# Fitting a Minibinder to a Chaperone ATPase

The target is an ATPase with chaperone activity, and the sequence used here may be a single domain of it.

Target sequence: MYEENQSEIPESFMKLYVKPHQHKPSLPRAELTRRYELCEDLANMLVDTVSTQQFQLGITEDDALEKCWRGLQTQPDLVNGAESFWVVCRLAELLGWPLPESTWA

Starting binder, 85 residues: SKEALYELLRILLAVFGRIIAGSPPERRPALQAIYDVLAGKVEKREDPQEIFKEGARRLKEFEDATEKPSSKIRMLAFAFQFFAN

Structure prediction before any mutation:
Amino acid sequence: MYEENQSEIPESFMKLYVKPHQHKPSLPRAELTRRYELCEDLANMLVDTVSTQQFQLGITEDDALEKCWRGLQTQPDLVNGAESFWVVCRLAELLGWPLPESTWA
Amino acid sequence: SKEALYELLRILLAVFGRIIAGSPPERRPALQAIYDVLAGKVEKREDPQEIFKEGARRLKEFEDATEKPSSKIRMLAFAFQFFAN
């Protein structure tokens, strides 16, 4: 069975690298996997600290995610713009928070 | 509160410890030295904002000096910087 790679990477991440009117990502599979794992690891690394920050600062969940998103914008060598929004959406999912507004992107 | 900031620092140091354990053996002594400095500052209850800044600075310098950058160290440096702001 040759479907292991497609079932491993979420559609939401795959779509970051699929151009309009195309069905396959613009990156080689190995690089796509590396980018996805980096972004997932980053979200998991930040989950406890972002939730603790949100509680301690007394800010809204949306404000905490926006602060994180803006912080990621200062590090373009780590994640690009599309990836940074994906990471923040993934954080929201992990925390059970409302998804951020697409107007950030 | 100050105690909340020390809690955040302890969370990040736990993550740092796990990253060190997973790092190549040749990188561990330098990373451990950074860890020990930051953990010592937390134990001495130095200003938490300054500890976040110091962690970000040291991890950034480590990454800039290495020929094979590590995404996990870059992510950790980002996390320290994020809470320093």
């Amino acid at each position: 069975m040759y479907e292991e790679n497609q079932s491993e990477i979420p559609e939401s991440f795959m779509k970051l690298y699929v151009k309009p009117h195309q069905h396959k990502p613009s990156l080689p599979r190995a690089e796509l996997t590396r980018r996805y794992e980096l972004c997932e690891d980053l979200a998991n690394m930040l989950v406890d600290t972002v939730s603790t920050q949100q509680f301690q600062l007394g800010i809204t969940e949306d404000d905490a995610l926006e602060k994180c998103w803006r912080g990621l914008q200062t590090q373009p060598d780590l994640v690009n713009g599309a990836e940074s929004f994906w990471v923040v959406c993934r954080l929201a999912e992990l925390l059970g928070w409302p998804l951020p507004e697409s107007t950030w992107a | 509160s100050k105690e909340a900031l020390y809690e955040l620092l302890r969370i990040l140091l736990a993550v740092f410890g796990r990253i060190i354990a997973g790092s190549p053996p040749e990188r561990r002594p330098a990373l451990q030295a950074i860890y020990d400095v930051l953990a010592g500052k937390v134990e001495k209850r130095e200003d938490p904002q300054e500890i976040f800044k110091e962690g970000a600075r040291r991890l950034k310098e480590f990454e800039d000096a290495t020929e094979k950058p590590s995404s996990k160290i870059r992510m950790l440096a980002f996390a320290f910087q994020f809470f320093a702001n």

The site on the target comprises a helical stretch from Leu38 to Gln56, another from Lys67 to Leu72, and a loop carrying Gln75, Asp77 and Leu78. The binder meets it with helices 1 and 4.

Each round makes one change to the binder and compares the result with the baseline, the best design so far. All structures and outcomes here are computed predictions, not measurements.

## Round 1

Phe82, on binder helix 4, rests against the target's Gln53, Lys67 and Cys68. Would you expect changing phenylalanine 82 to leucine to help the binder engage?

Prediction: Yes, it should help greatly, and this variant becomes the baseline.

Leu82 leaves Gln53, keeps the other two partners and adds a backbone hydrogen bond with Lys67. Elsewhere, binder Ala4 gains target Leu57, while binder Met75 loses target Leu78. The smaller hydrophobic side chain may let the helix settle more comfortably.

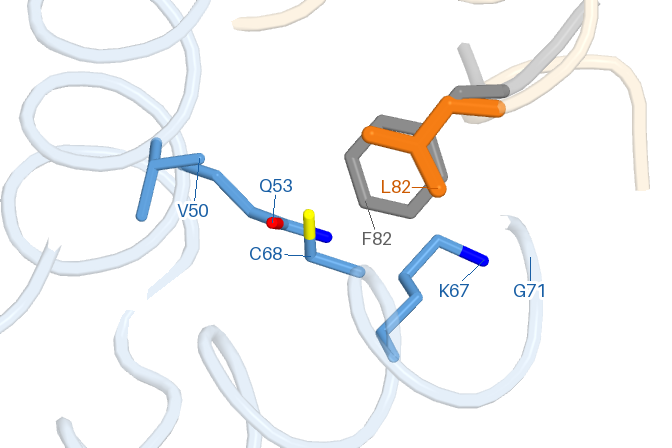
Phenylalanine 82 to leucine, with the old side chain gray, the new one orange, and target residues including Gln53, Lys67 and Cys68 blue. Only one of the repeated predictions is pictured each time, with dashes for its possible hydrogen bonds; the text goes by what most predictions agree on, which may be fewer bonds.

## Round 2

Ala4, on binder helix 1, touches target Gln56 and Leu57. True or false: changing alanine 4 to glycine loosens predicted binding?

Prediction: True, it should bind less tightly. Ala4 stays.

Glycine only grazes Gln56, and binder Phe78 loses target Leu78. Removing the methyl group probably costs both packing and helix stability.

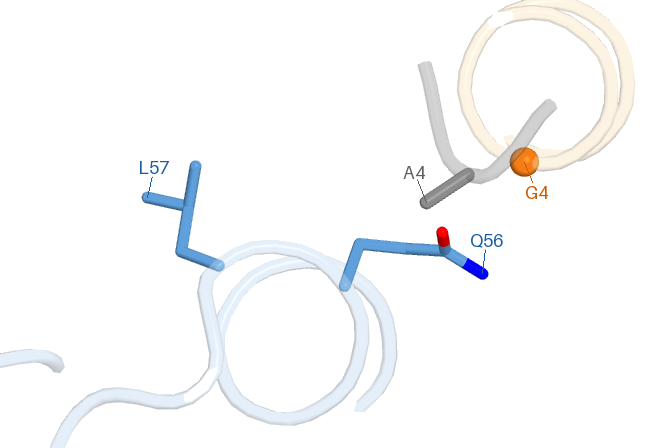
Alanine 4 to glycine, beside target Gln56 and Leu57.

## Round 3

Met75, on binder helix 4, lies among target Leu38, Asp41, Leu42 and Met45. Is the effect of methionine 75 to isoleucine on modelled affinity positive, negative or null?

Prediction: Negative. Met75 stays.

Isoleucine keeps those partners, and binder Phe78 gains target Leu42, but binder Val15 loses target Met45. A branched side chain may fit this spot less well than flexible methionine.

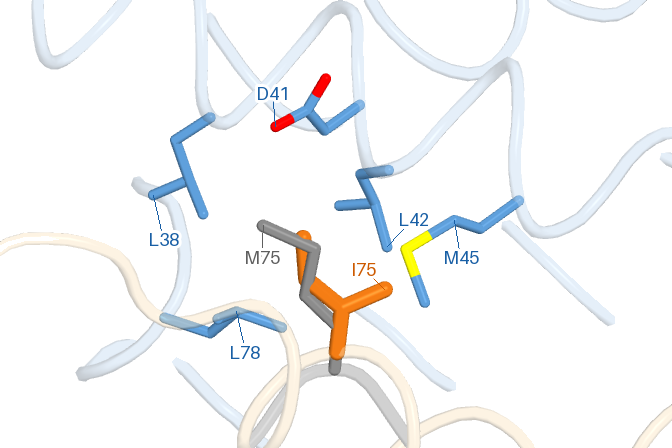
Methionine 75 to isoleucine, among target Leu38, Asp41, Leu42 and Met45.

## Round 4

Leu76, on binder helix 4, only brushes target Met45. How would leucine 76 to methionine alter engagement?

Prediction: It weakens engagement, so Leu76 remains.

Methionine makes the same glancing touch, and the contacts do not explain the loss.

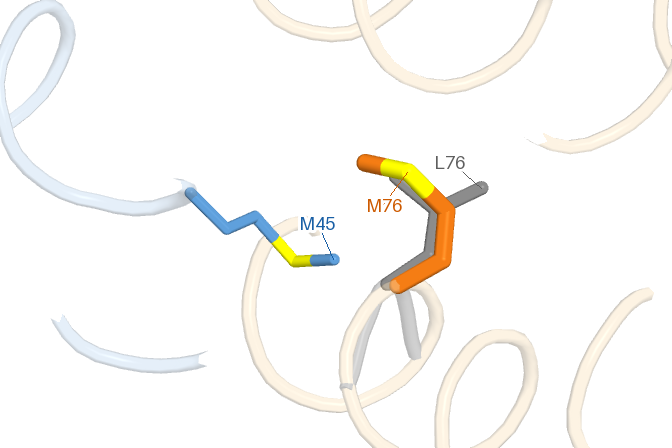
Leucine 76 to methionine, near target Met45.

## Round 5

Ile11, on binder helix 1, sits against target Asp48, Thr49 and Thr52. Relative to the baseline, does isoleucine 11 to tyrosine give a tighter or a looser binder?

Prediction: Looser. The baseline holds.

Tyrosine retains only Asp48. Binder Ser1 gains a backbone hydrogen bond with target Gln56, but binder Ala4, Leu12 and Val15 lose target Leu57, Thr49 and Met45, respectively. The bulky ring probably disturbs the seating of helix 1.

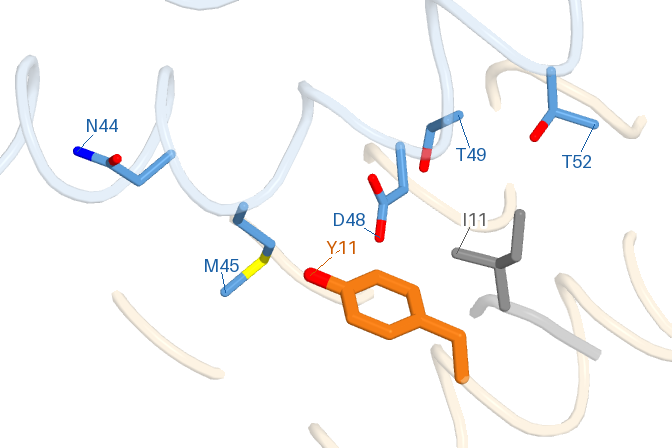
Isoleucine 11 to tyrosine, facing target Asp48, Thr49 and Thr52.

## Round 6

Phe78, on binder helix 4, nestles among target Leu46, Gly71, Leu72, Gln75 and Leu78. Would you expect phenylalanine 78 to tryptophan to help?

Prediction: No, it should severely hinder engagement. Phe78 stays.

This variant cannot be placed reliably on the target, so its contacts are unknown. The pocket may be too small for tryptophan's double ring.

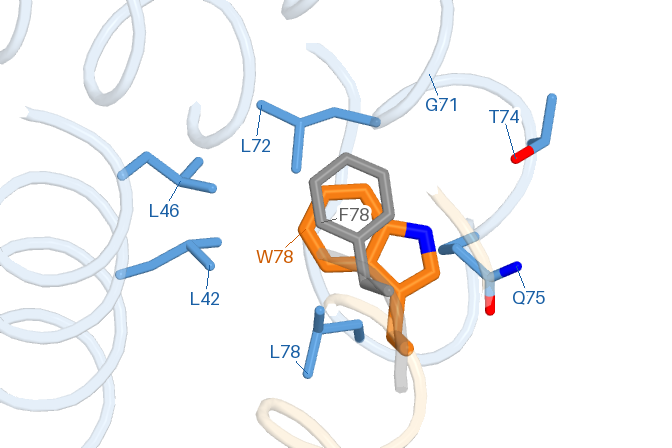
Phenylalanine 78 to tryptophan, with target Leu46, Gly71, Leu72, Gln75 and Leu78.

## Round 7

Leu12, on binder helix 1, leans on target Thr49. True or false: the leucine 12 to tyrosine variant is expected to bind less tightly than the baseline?

Prediction: True. Leu12 is kept.

Tyrosine still touches Thr49 and adds a hydrogen bond to it. Binder Ser1, Leu5 and Leu8 gain contacts, but binder Ala4 loses target Gln56 and Leu57, and binder Ile11 loses Thr49. The new bond apparently does not repay the cost of accommodating the ring.

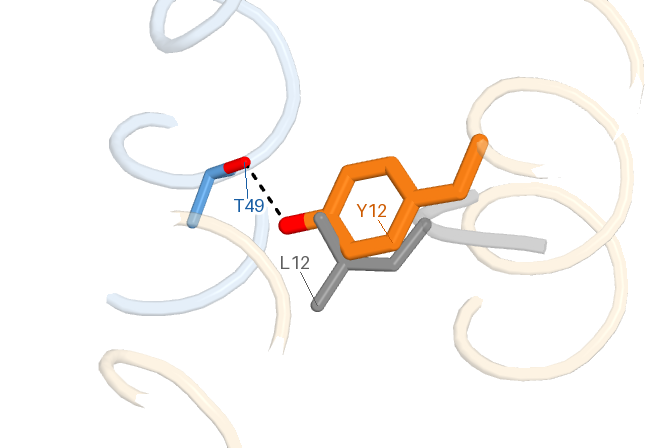
Leucine 12 to tyrosine, beside target Thr49.

## Round 8

Ser1, in the loop that begins the binder, skims target Gln56 and Leu57. Is the effect of serine 1 to tyrosine on computed affinity positive, negative or null?

Prediction: Strongly negative. Ser1 remains.

Tyrosine settles against Leu57, and nothing in the contacts accounts for so large a penalty.

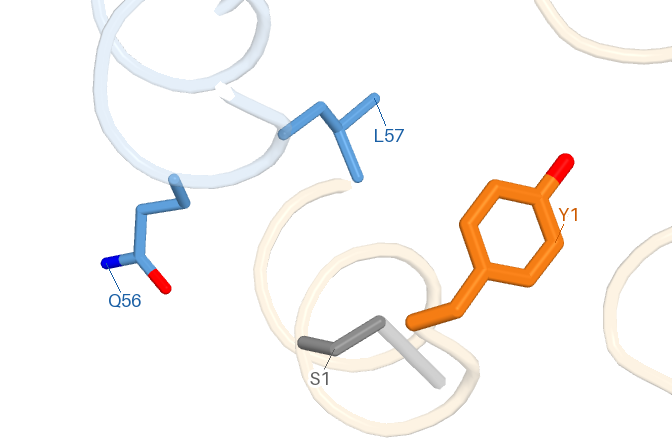
Serine 1 to tyrosine, near target Gln56 and Leu57.

## Round 9

Ser71, on binder helix 4, just reaches target Leu38. How would serine 71 to methionine affect engagement?

Prediction: It weakens engagement, and Ser71 stays.

Methionine makes fuller contact with Leu38, but binder Arg74 loses target Leu78. The added bulk may nudge the helix away from the target's loop.

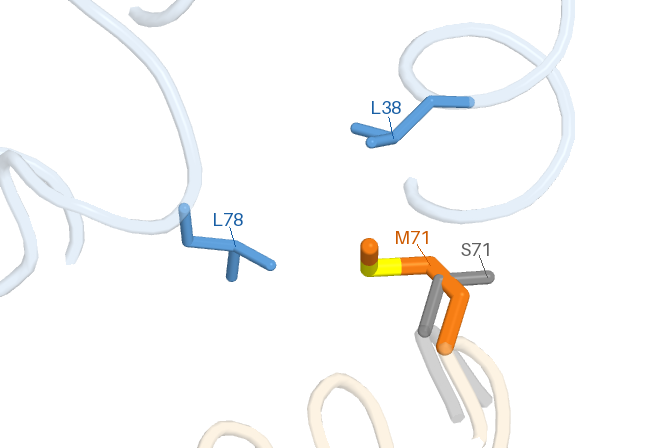
Serine 71 to methionine, with target Leu38 and Leu78.

## Round 10

Return to binder Ile11 and its target partners Asp48, Thr49 and Thr52. Does isoleucine 11 to leucine make a tighter or a looser binder than the baseline?

Prediction: Looser, so the change is dropped.

Leucine keeps both threonines but loses Asp48, while binder Leu8 gains target Gln53. Since leucine and isoleucine are isomers, shape probably matters here as well as size.

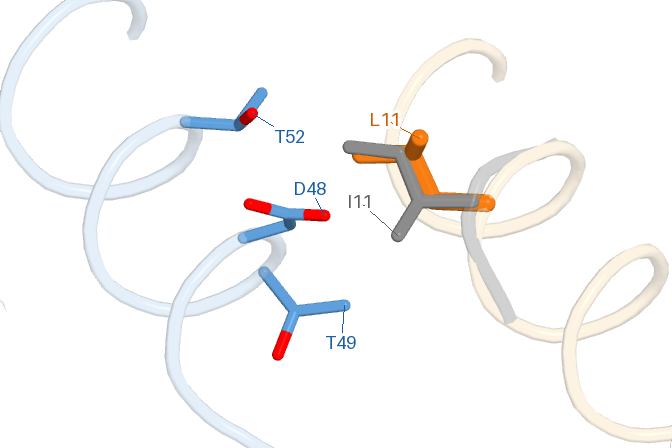
Isoleucine 11 to leucine, facing target Asp48, Thr49 and Thr52.

## Round 11

Binder Ile11 still spans target Asp48, Thr49 and Thr52. Would you expect isoleucine 11 to valine to help?

Prediction: No, it should hinder engagement. Ile11 stays.

Valine holds Asp48 and Thr49 but misses Thr52, and binder Phe78 loses target Leu78. Valine branches as isoleucine does but is a carbon shorter, which suggests that this position needs both the branching and the reach.

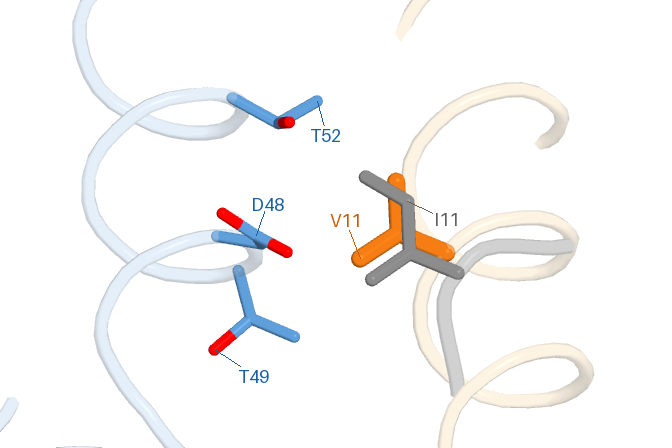
Isoleucine 11 to valine, beside target Asp48, Thr49 and Thr52.

## Round 12

Phe83, on binder helix 4, lies against target Thr49 and Gln53. True or false: phenylalanine 83 to arginine loosens predicted binding?

Prediction: True, it should bind far less tightly. The baseline stands.

Arginine keeps only Gln53. Binder Leu8, Met75 and Leu82 gain contacts, while binder Ala4 and Ile11 lose some. A charged group is probably a poor substitute for hydrophobic cover over Thr49.

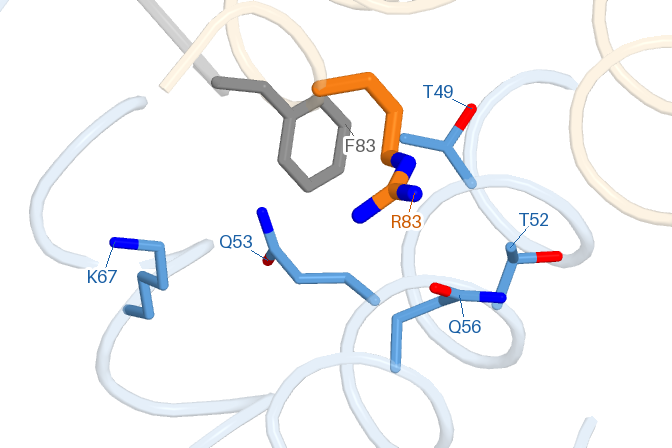
Phenylalanine 83 to arginine, near target Thr49, Thr52 and Gln53.

## Round 13

Lys72, on binder helix 4, forms a salt bridge with target Asp41. Is the effect of lysine 72 to arginine on modelled affinity positive, negative or null?

Prediction: Roughly null. Lys72 is retained.

Arginine forms the same salt bridge, so either positive side chain seems to serve.

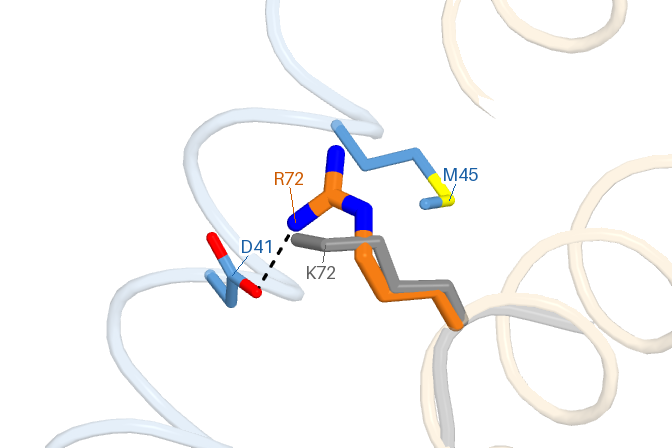
Lysine 72 to arginine, with target Asp41 and Met45.

## Round 14

Ala79, on binder helix 4, makes faint contact with target Leu46. What would alanine 79 to tyrosine do to engagement?

Prediction: It weakens engagement greatly. Ala79 stays.

No trustworthy arrangement of the complex emerges. Faint contact need not mean spare room, and the ring may collide with the target.

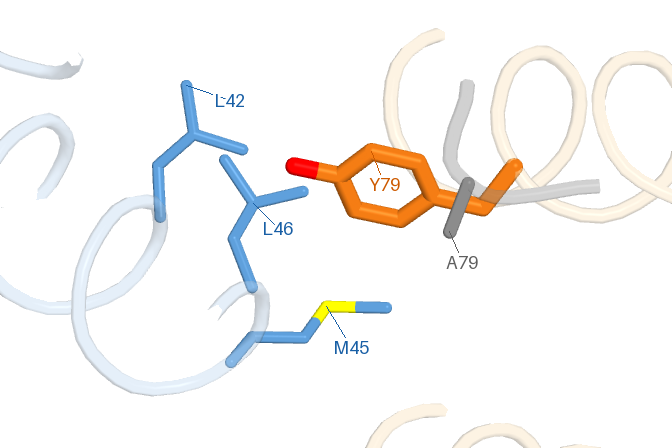
Alanine 79 to tyrosine, with target Leu42, Met45 and Leu46.

## Round 15

Val15, on binder helix 1, touches target Met45. Relative to the baseline, is the valine 15 to lysine variant a tighter or a looser binder?

Prediction: Tighter. Lys15 joins Leu82 in the baseline.

Lysine trades the Met45 contact for a hydrogen bond to the backbone of target Asn44. Binder Ser1 and Leu5 gain target Gln56, and binder Leu8 gains target Asp48, while binder Ala4 and Ile11 give up some packing. A long, positive side chain may suit this polar edge near the acidic Asp48.

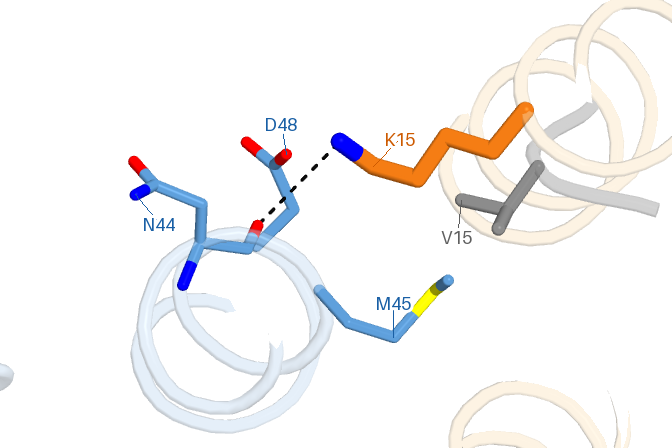
Valine 15 to lysine, near target Asn44, Met45 and Asp48.

## Round 16

Binder Met75 now contacts target Leu38, Asp41, Leu42, Met45 and Leu78. Would you expect methionine 75 to leucine to help?

Prediction: No, it should hinder engagement badly. Met75 remains.

Leucine loses Met45 and keeps the rest. Binder Ser1, Leu5 and Leu8 lose their recent gains, although binder Glu7 and Ile11 pick up contacts. As with isoleucine, a branched side chain seems unable to match methionine's fit.

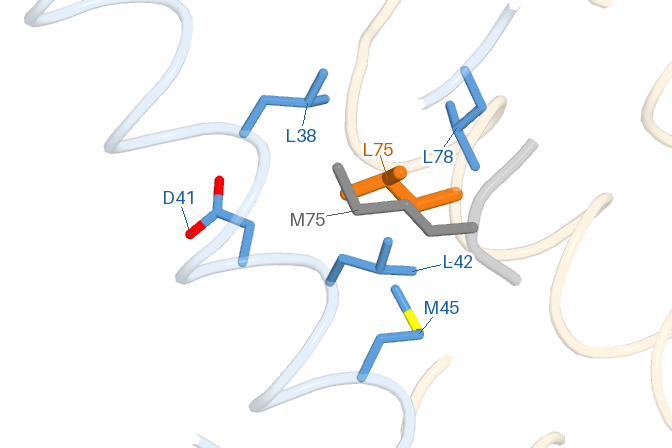
Methionine 75 to leucine, among target Leu38, Asp41, Leu42, Met45 and Leu78.

## Round 17

Binder Phe83 now covers target Thr49, Thr52 and Gln53. True or false: phenylalanine 83 to methionine loosens predicted binding?

Prediction: False; it should bind more tightly. Met83 enters the baseline.

Methionine gives up Thr52 but keeps Gln53 and, unlike arginine, Thr49. The contacts alone do not explain the gain, though a flexible, uncharged chain may follow this surface better than a rigid ring.

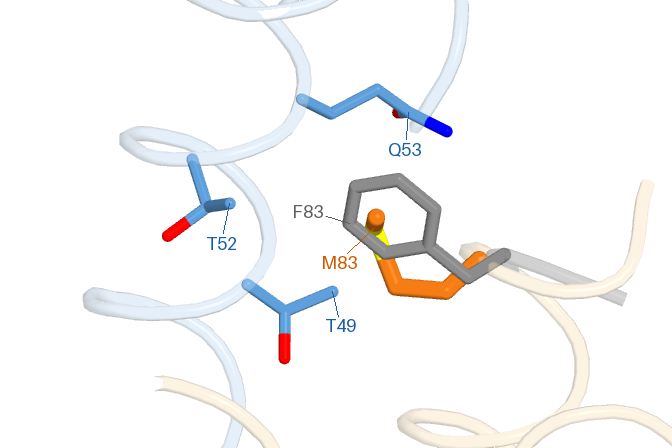
Phenylalanine 83 to methionine, beside target Thr49, Thr52 and Gln53.

## Round 18

Binder Lys72 still pairs its charge with target Asp41. Is the effect of lysine 72 to histidine on computed affinity positive, negative or null?

Prediction: About null. Lys72 stays.

Histidine replaces the salt bridge with a hydrogen bond to Asp41, suggesting that a full positive charge is not essential.

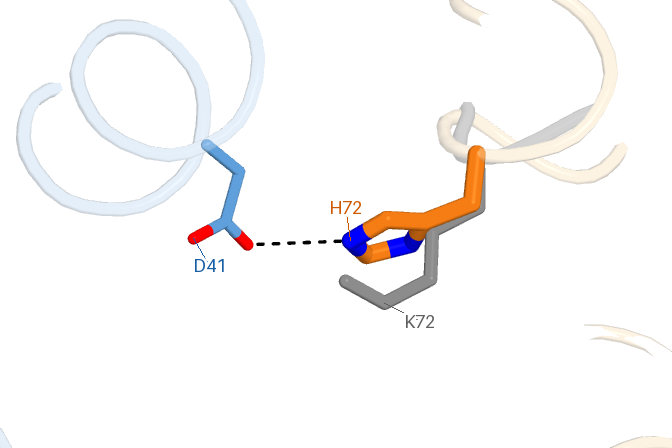
Lysine 72 to histidine, beside target Asp41.

## What the target asks of a binder

The best design of the series carries phenylalanine 82 to leucine, valine 15 to lysine and phenylalanine 83 to methionine. It is predicted to bind far better than the start, and its interface is modelled with confidence.

Final binder: SKEALYELLRILLAKFGRIIAGSPPERRPALQAIYDVLAGKVEKREDPQEIFKEGARRLKEFEDATEKPSSKIRMLAFAFQLMAN

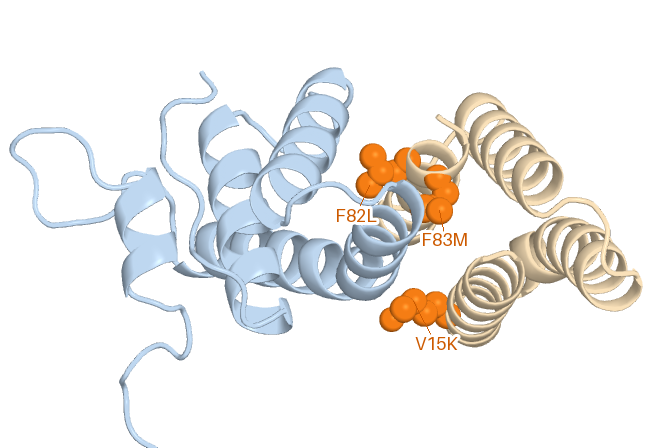
The final complex, with the target pale blue, the binder pale orange, and side chains that differ from the start as orange spheres.

On binder helix 4, the predictions favor closely fitted hydrophobic side chains: unbranched methionine at 75 against target Leu38, Leu42 and Met45, and phenylalanine at 78 against target Leu46, Gly71 and Leu72. Leucine at 82, by target Cys68, and methionine at 83, over target Thr49, are both preferred to phenylalanine. At 72, lysine, arginine and histidine partner target Asp41 about equally well.

On binder helix 1, they favor alanine at 4, isoleucine at 11, leucine at 12 and lysine at 15. The reason for that lysine is uncertain, since in the final model it lies against target Met45 without the Asn44 hydrogen bond.

The predictions argue against larger aromatic residues at binder positions 1, 11, 12, 78 and 79, as well as glycine at 4, branching at 75, methionine at 71 or 76, and arginine at 83. Overall, they favor a side chain that fits its spot over one that simply adds contact.